Reshaping a minibinder for a Chloroflexota thioesterase

The binder covers an exposed strand of a thioesterase from a Chloroflexota bacterium, along with the helical surface beside it. The strand offers backbone hydrogen bonds and several charged side chains, while the helical surface presents leucines and a histidine.

Target: MPDLTDKIQQGLKHEREWTVADCMLYSPGGDPSRATLSSPSMINELETTAMLGLDHLLPNDGFTVGFHVDIKHVAPAPPGARMKTTAELIEVSGTRFRFHVEAHDLDSGKLIGIGTHRRAAIFP

Starting binder: MEEREYKLMIIKQGGQIILQAISLFGGETYSKSVSFSLDKADEALERFSEVLKRSEEFEEDADELIEEMKKALKEFKEKGKDVITVRVAFR

Predicted complex (target, then binder):
Amino acid sequence: MPDLTDKIQQGLKHEREWTVADCMLYSPGGDPSRATLSSPSMINELETTAMLGLDHLLPNDGFTVGFHVDIKHVAPAPPGARMKTTAELIEVSGTRFRFHVEAHDLDSGKLIGIGTHRRAAIFP
Amino acid sequence: MEEREYKLMIIKQGGQIILQAISLFGGETYSKSVSFSLDKADEALERFSEVLKRSEEFEEDADELIEEMKKALKEFKEKGKDVITVRVAFR
């Protein structure tokens, strides 16, 4: 088992800015006037935020895979919305990691999603 | 090179370009990224510059970090890689 750097500890945080793209939308009944950010896409962006904050610190070409999401999609985000996602490491247990994650509208600060996400390290 | 070390990364994933900066000095590691579609790389650079300039961890070297990111992005486009990592340090 490789030694993890002391930089992988509670409080490690990543922050990401992105824009809701057409491929991220859910359109009820196929109606583009009703299109909003889908829950799966929001979750993917939150997982990516956690991964980007952590994987670059892993030794031996290690990487993480997600295995748990407990995330609430609490408000819609429209097409083209500017987003900010954050992931903060709140628990390290061996090679398993738990993050607090949030998604906000960047311009208004409105909370769009919030919850926890867990990842596990794999070393080739 | 002595004091402020950074890592810059460019990552191509899922039709997106991700520009990321990591500060490697101080007590805690902070990182920030900006994501844009592949056809908006210039917009991504502009947005990345704004993010760095408003961040305590990066603001002092923001202009130099952007110049290094421009060089890295040129290499990224020419070589067709999915990931580039560059380490830079300033006094």

The 91-residue binder pairs its third strand with target Glu15 and Glu17, and its first two strands reach target Leu52 and His56. Every structure here, and every gain, loss or tie, is computed rather than measured. Each variant is compared with the template, the best design up to that point. Edits always refer to the binder.

1. Suppose we introduce Q13H+R87D. Binder Gln13, on the first strand, grazes target Thr48 and Met51, while Arg87, on the fourth, has no steady partner. What happens to binding? Result: Predicted binding increases greatly, and this becomes the template. His13 and Asp87 are no more engaged than their predecessors. Binder Lys32 now rests against target Glu15, but polar links to target His56 and Glu17 disappear, so the contacts do not explain the gain.

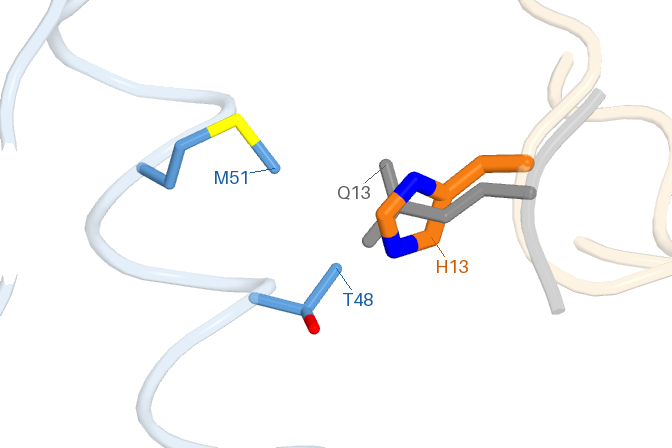
Q13H beside target Thr48 and Met51, with the old side chain gray, the new one orange and target residues blue. In every panel, a dashed line is a polar contact in that particular model; a bond that most other predictions lack is treated as absent in the text.

2. Binder Ser33 hydrogen-bonds to target His14 from the paired strand, and Arg47, on the first helix, forms a salt bridge with target Glu17. What happens to binding in the S33Q+R47N variant? Result: It likely goes down sharply, and no reliable complex emerges. Glutamine may be too long for the serine's place, and asparagine lacks arginine's charge; either could be responsible.

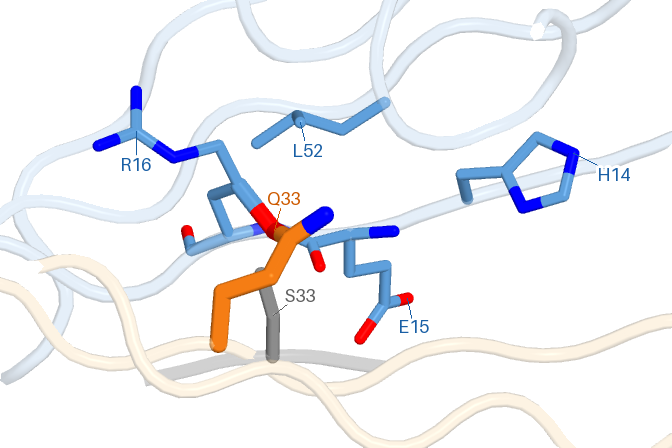
S33Q with target His14, Glu15, Arg16 and Leu52.

3. Binder Leu24, in a loop, lies against target Lys7. Is complex formation favoured or disfavoured by L24E? Result: Disfavoured, in the prediction. Glu24 adds a salt bridge to that lysine, but binder Thr29 loses its backbone pairing with target Lys13. An exposed charge pair may be too little compensation for that and for the lost hydrophobic side chain.

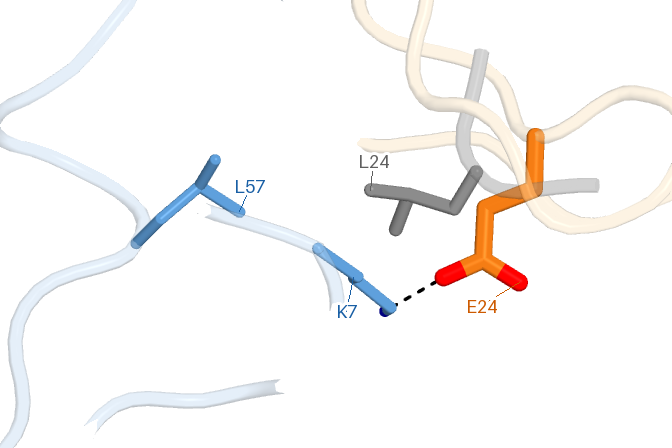
L24E with target Lys7 and Leu57.

4. Binder Ile18 touches target Leu52. Along the paired strand, Lys32 bridges to target Glu15, Ser33 bonds to target His14, and Val34 skims target Glu17. If we introduce I18V+K32T+S33N+V34L, what happens to binding? Result: Predicted binding decreases steeply, with no dependable placement of the binder. Altering consecutive residues may upset the strand pairing, though no single edit can be blamed.

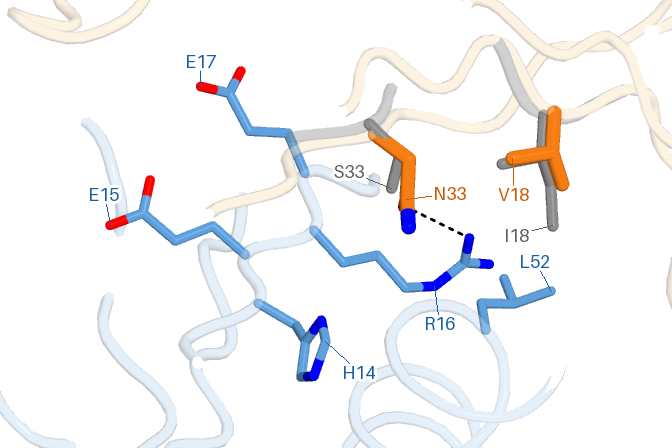
S33N and I18V with target His14, Glu15, Arg16, Glu17 and Leu52.

5. Binder Ile22, on the second strand, meets target His56, and Ser33 bonds to target His14. What happens to binding in the I22A+S33T variant? Result: It likely goes down a long way. Ala22 still reaches the histidine, and Thr33 keeps the backbone pairing but presses on target His14 without the hydrogen bond. Losing that bond may be costly, as may shrinking the isoleucine.

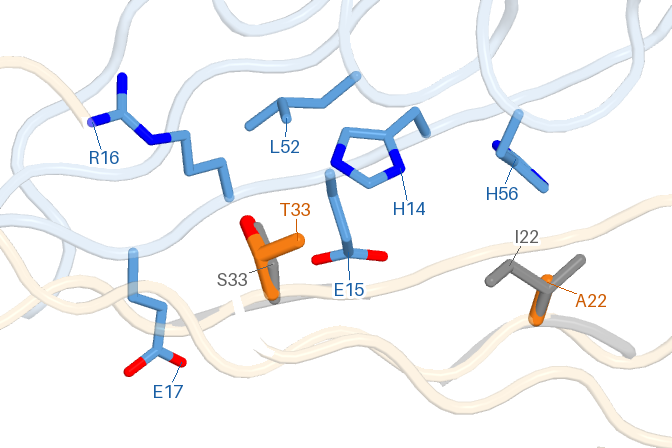
I22A and S33T with target His14, Glu15, Arg16, Glu17, Leu52 and His56.

6. Binder Ser31 pairs with target Lys13 and Glu15 and hydrogen-bonds to target His14. Is complex formation favoured or disfavoured by S31A? Result: Favoured, by the calculation, and the edit joins the template. Ala31 keeps the pairing and lies against target His14 without bonding to it, while binder Gln20 shifts its packing toward target Leu52. A methyl group may suit this spot because it avoids the cost of stripping water from a hydroxyl.

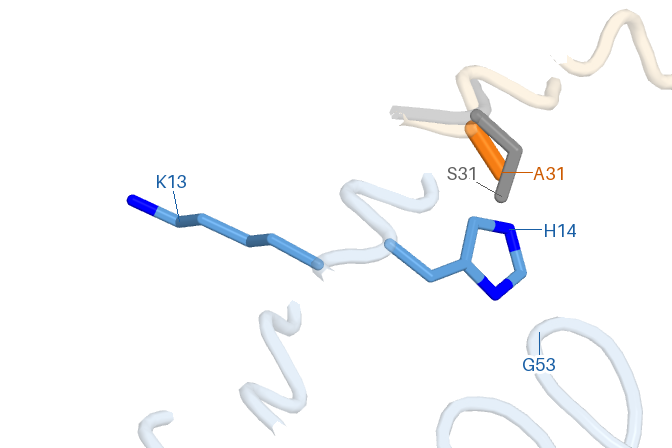
S31A with target Lys13, His14 and Gly53.

7. Binder Gln20, on the second strand, bonds to the backbone of target Leu52, and Ala31 sits against target His14. His13 brushes target Thr48 and Met51; loop residue Asp61 has no lasting contact. With H13Q+Q20R+A31S+D61H, what happens to binding? Result: Predicted binding decreases heavily, and the docking is uncertain. The variant undoes the beneficial S31A, and a long, charged arginine may fit poorly beside the target leucine.

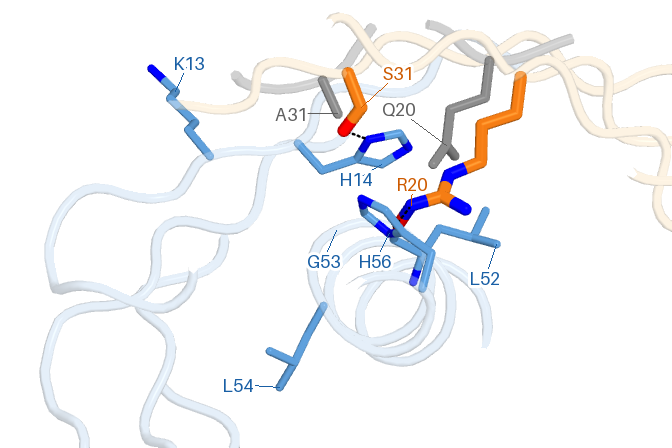
Q20R and A31S with target Lys13, His14, Leu52, Gly53, Leu54 and His56.

8. Binder Lys7 and Met9 touch target Leu57 and His56 respectively. Leu24 meets target Lys7, and Tyr30 lies over target Lys13 and Glu15, bonding to the latter. What happens to binding in the K7R+M9I+L24Q+Y30H variant? Result: It likely goes down. Arg7 bonds to the backbone of target His56 and Ile9 keeps its contact, but Gln24 loses a backbone hydrogen bond and His30 hardly reaches the target. A polar residue at 24 may again be a liability.

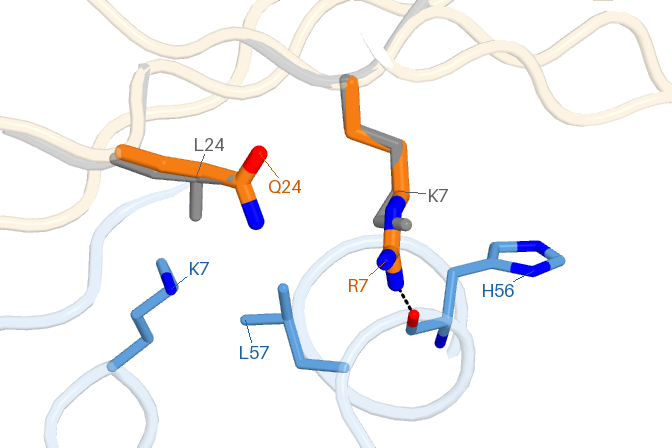
L24Q and K7R with target Lys7, His56 and Leu57.

9. Binder Ile18 contacts target Leu52, Ala31 target His14, Ser35 target Arg16 and Trp18, and Arg47 target Glu17. Is complex formation favoured or disfavoured by I18V+A31F+S35E+R47A? Result: Strongly disfavoured in the model, which finds no convincing arrangement. Phenylalanine may crowd the strand junction, and alanine cannot keep the salt bridge at 47, but the effects are inseparable.

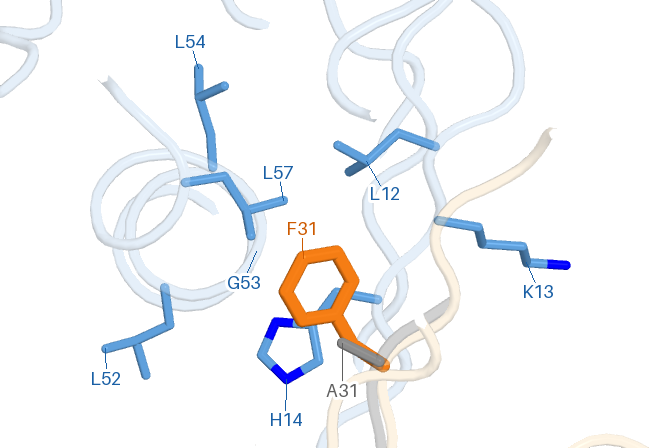
A31F, laid onto the template's pose, with target Leu12, Lys13, His14, Leu52, Gly53, Leu54 and Leu57.

10. Binder Gln20 bonds to target Leu52, Leu24 meets target Lys7, Tyr30 covers target Lys13 and Glu15, and helix residue Val51 grazes target Glu17. Suppose we introduce Q20M+L24F+Y30I+V51I: what happens to binding? Result: Predicted binding increases, and all these edits enter the template. Met20 spans target His14 and Leu52, Phe24 reaches target Leu57 as well as Lys7, and Ile51 settles against target Glu17. Ile30 makes little contact, while binder Glu5 gains a salt bridge to target Lys7. Broader nonpolar coverage is a plausible cause, with the credit shared.

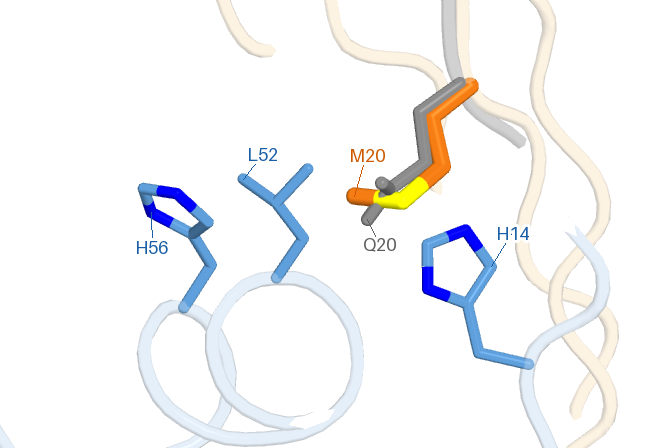
Q20M with target His14, Leu52 and His56.

11. Binder Ile11 rests on target His56, His13 skims target Thr48 and Met51, Ala31 touches target His14, and Arg47 bridges to target Glu17. What happens to binding in the I11F+H13E+A31I+R47H variant? Result: It likely goes down markedly. Phe11 and Glu13 reach target Leu52, and Ile31 adds target Leu12 and Gly53. However, His47 offers only a hydrogen bond, and binder Met20 leaves target His14. The extra bulk may displace useful contacts.

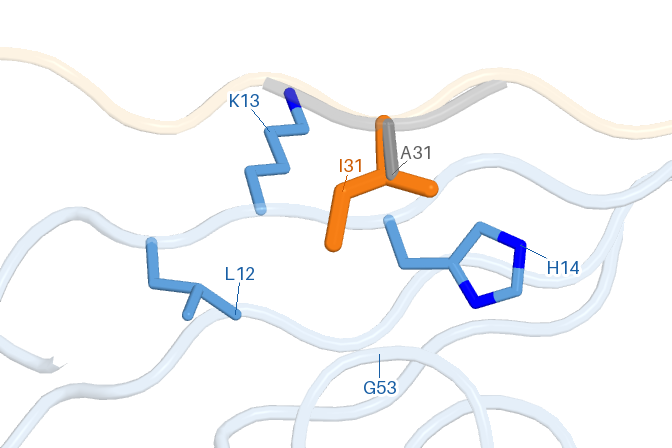
A31I with target Leu12, Lys13, His14 and Gly53.

12. Binder Thr29 bonds to the backbone of target Lys7, touches target Leu12 and pairs with target Lys13. Is complex formation favoured or disfavoured by T29I? Result: Neither; predicted formation is about the same, and the template stays. Ile29 spreads over target Lys7, Ile8, Leu12 and Leu57 and extends the pairing to target Gly11. Losing the threonine's hydrogen bond and the Glu5 salt bridge may cancel those gains.

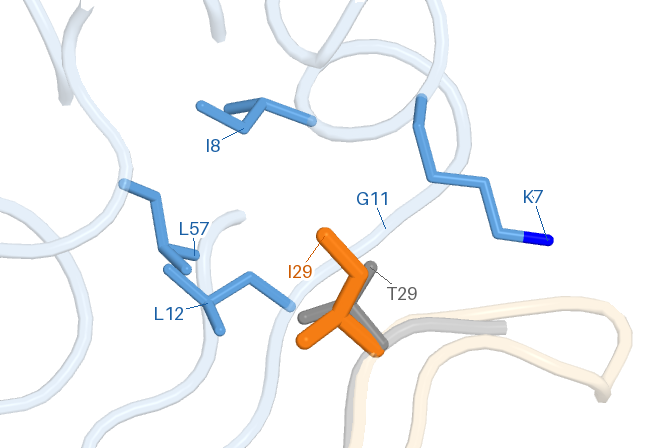
T29I with target Lys7, Ile8, Gly11, Leu12 and Leu57.

13. Binder Met20 lies across target His14 and Leu52, and Phe24 across target Lys7 and Leu57. If we introduce M20D+F24W, what happens to binding? Result: Predicted binding decreases substantially. Trp24 keeps the same partners, whereas Asp20 scarcely reaches its own. A short, charged residue in place of methionine is the likelier culprit, though tryptophan may contribute.

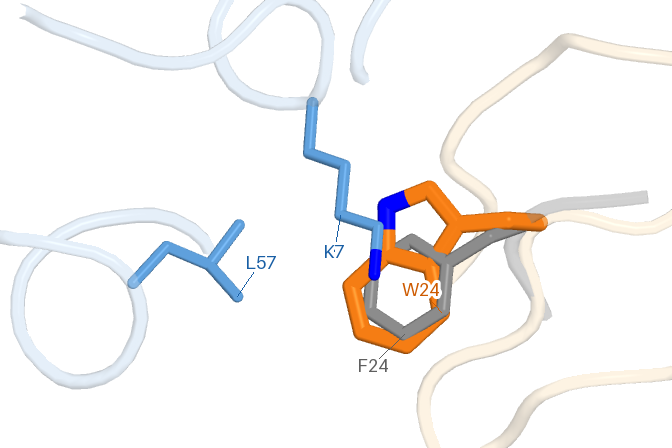
F24W with target Lys7 and Leu57.

14. Binder Ile11 touches target His56 and Ala31 target His14, while Ile30 and Lys32 only brush the target strand. What happens to binding in the I11N+I30K+A31F+K32H variant? Result: It likely goes down sharply. Asn11 loses close packing, Lys30 stays peripheral and His32 meets target Glu15. Phe31 touches target Leu12, His14, Gly53 and Leu57, yet a large ring here may strain the fit.

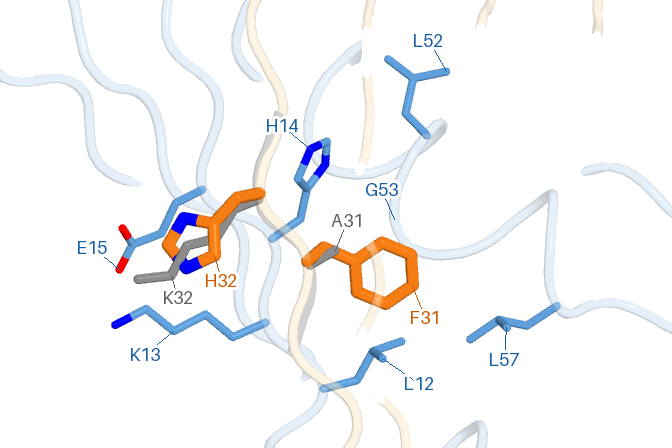
A31F and K32H with target Leu12, Lys13, His14, Glu15, Leu52, Gly53 and Leu57.

15. Binder Lys7, on the first strand, leans on target Leu57. Is complex formation favoured or disfavoured by K7S? Result: Neither, as modelled, so the lysine stays. Ser7 has no steady partner, and binder Ile22 regains contact with target His56. The lysine's contact seems minor or easily replaced.

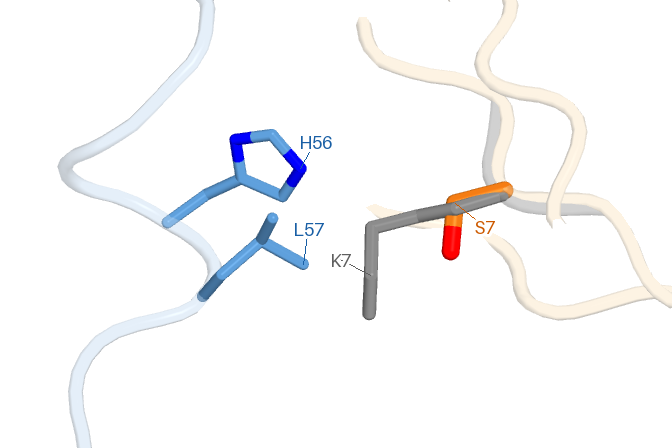
K7S with target His56 and Leu57.

16. Binder Phe24 covers target Lys7 and Leu57, and Ala31 sits against target His14. With F24M+A31N, what happens to binding? Result: Predicted binding stays put, as does the template. Met24 keeps target Lys7 but gives up Leu57. Asn31 bonds to target His56 and the backbones of target Lys13 and Gly53. A modest polar side chain may be tolerable here when its bonding needs are met, although the edits could offset each other.

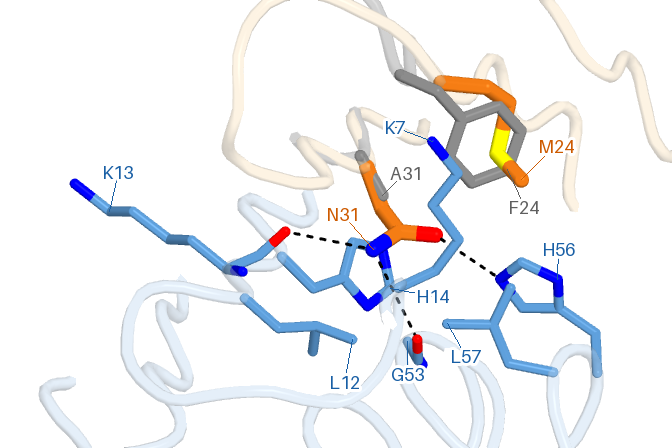
A31N and F24M with target Lys7, Leu12, Lys13, His14, Gly53, His56 and Leu57.

17. Binder Ile18, on the second strand, contacts target Leu52. What happens to binding in the I18E variant? Result: It likely stays put, and the edit is not kept. Glu18 retains the leucine contact and forms a salt bridge with target Arg16, which loses its hydrogen bond to binder Ser35. This looks like an even exchange.

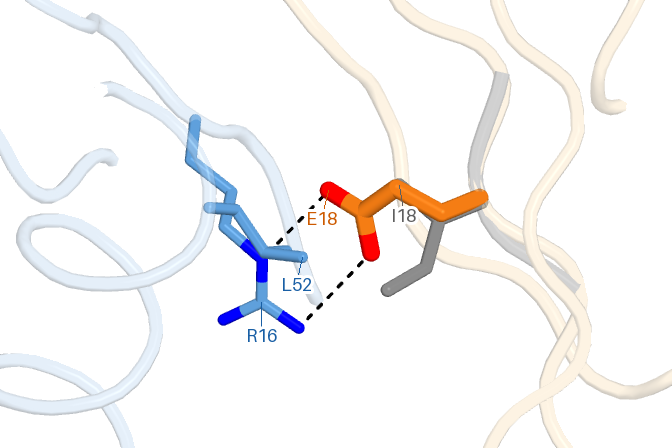
I18E with target Arg16 and Leu52.

18. Binder Ala31 nestles against target His14, and Arg47 bridges to target Glu17 while lying near target Arg82. Is complex formation favoured or disfavoured by A31R+R47E? Result: Strongly disfavoured in the prediction, with no trustworthy binding mode. Arginine may be too large for 31, and glutamate at 47 could repel target Glu17, whatever attraction target Arg82 offers.

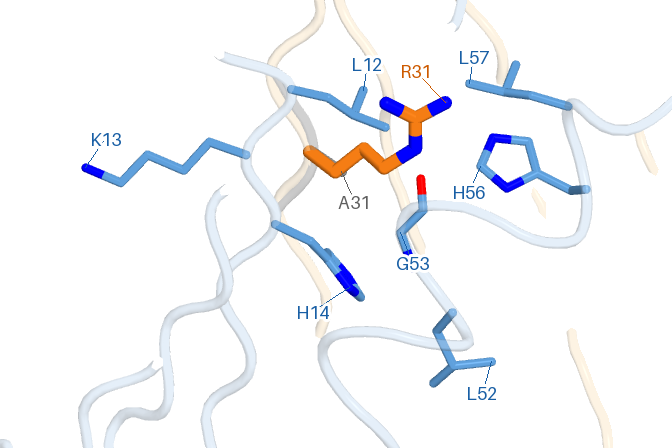
A31R with target Leu12, Lys13, His14, Leu52, Gly53, His56 and Leu57.

The best design is variant 10, which carries Q13H+Q20M+L24F+Y30I+S31A+V51I+R87D. Its predicted binding is far better than the starting binder's, and its interface is modelled with confidence.

Final binder: MEEREYKLMIIKHGGQIILMAISFFGGETIAKSVSFSLDKADEALERFSEILKRSEEFEEDADELIEEMKKALKEFKEKGKDVITVDVAFR

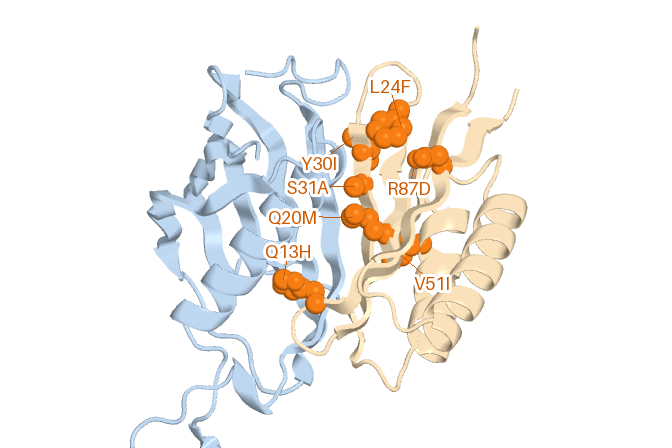
The final complex, with the target pale blue, the binder pale orange and side chains that differ from the start as orange spheres.

What does this target want from a binder? The predictions favour backbone pairing of binder positions 29, 31, 33 and 35 with target Lys13, Glu15 and Glu17. Alanine suits 31, and asparagine appears tolerable. They also favour keeping Ser33 for target His14 and Arg47 for target Glu17: every variant replacing either fares far worse, though always with other edits present.

Beside the strand, the predictions favour nonpolar side chains: Met20 against target His14 and Leu52, Phe24 against target Lys7 and Leu57, and Met9 and Ile11 against target His56. His13 and Asp87 are worth keeping together, although their benefit is unexplained. Binder positions 7, 18 and 29 allow some latitude. The models argue against glutamate at 24 and, on evidence from combined edits, against charge at 20 and phenylalanine, isoleucine or arginine at 31.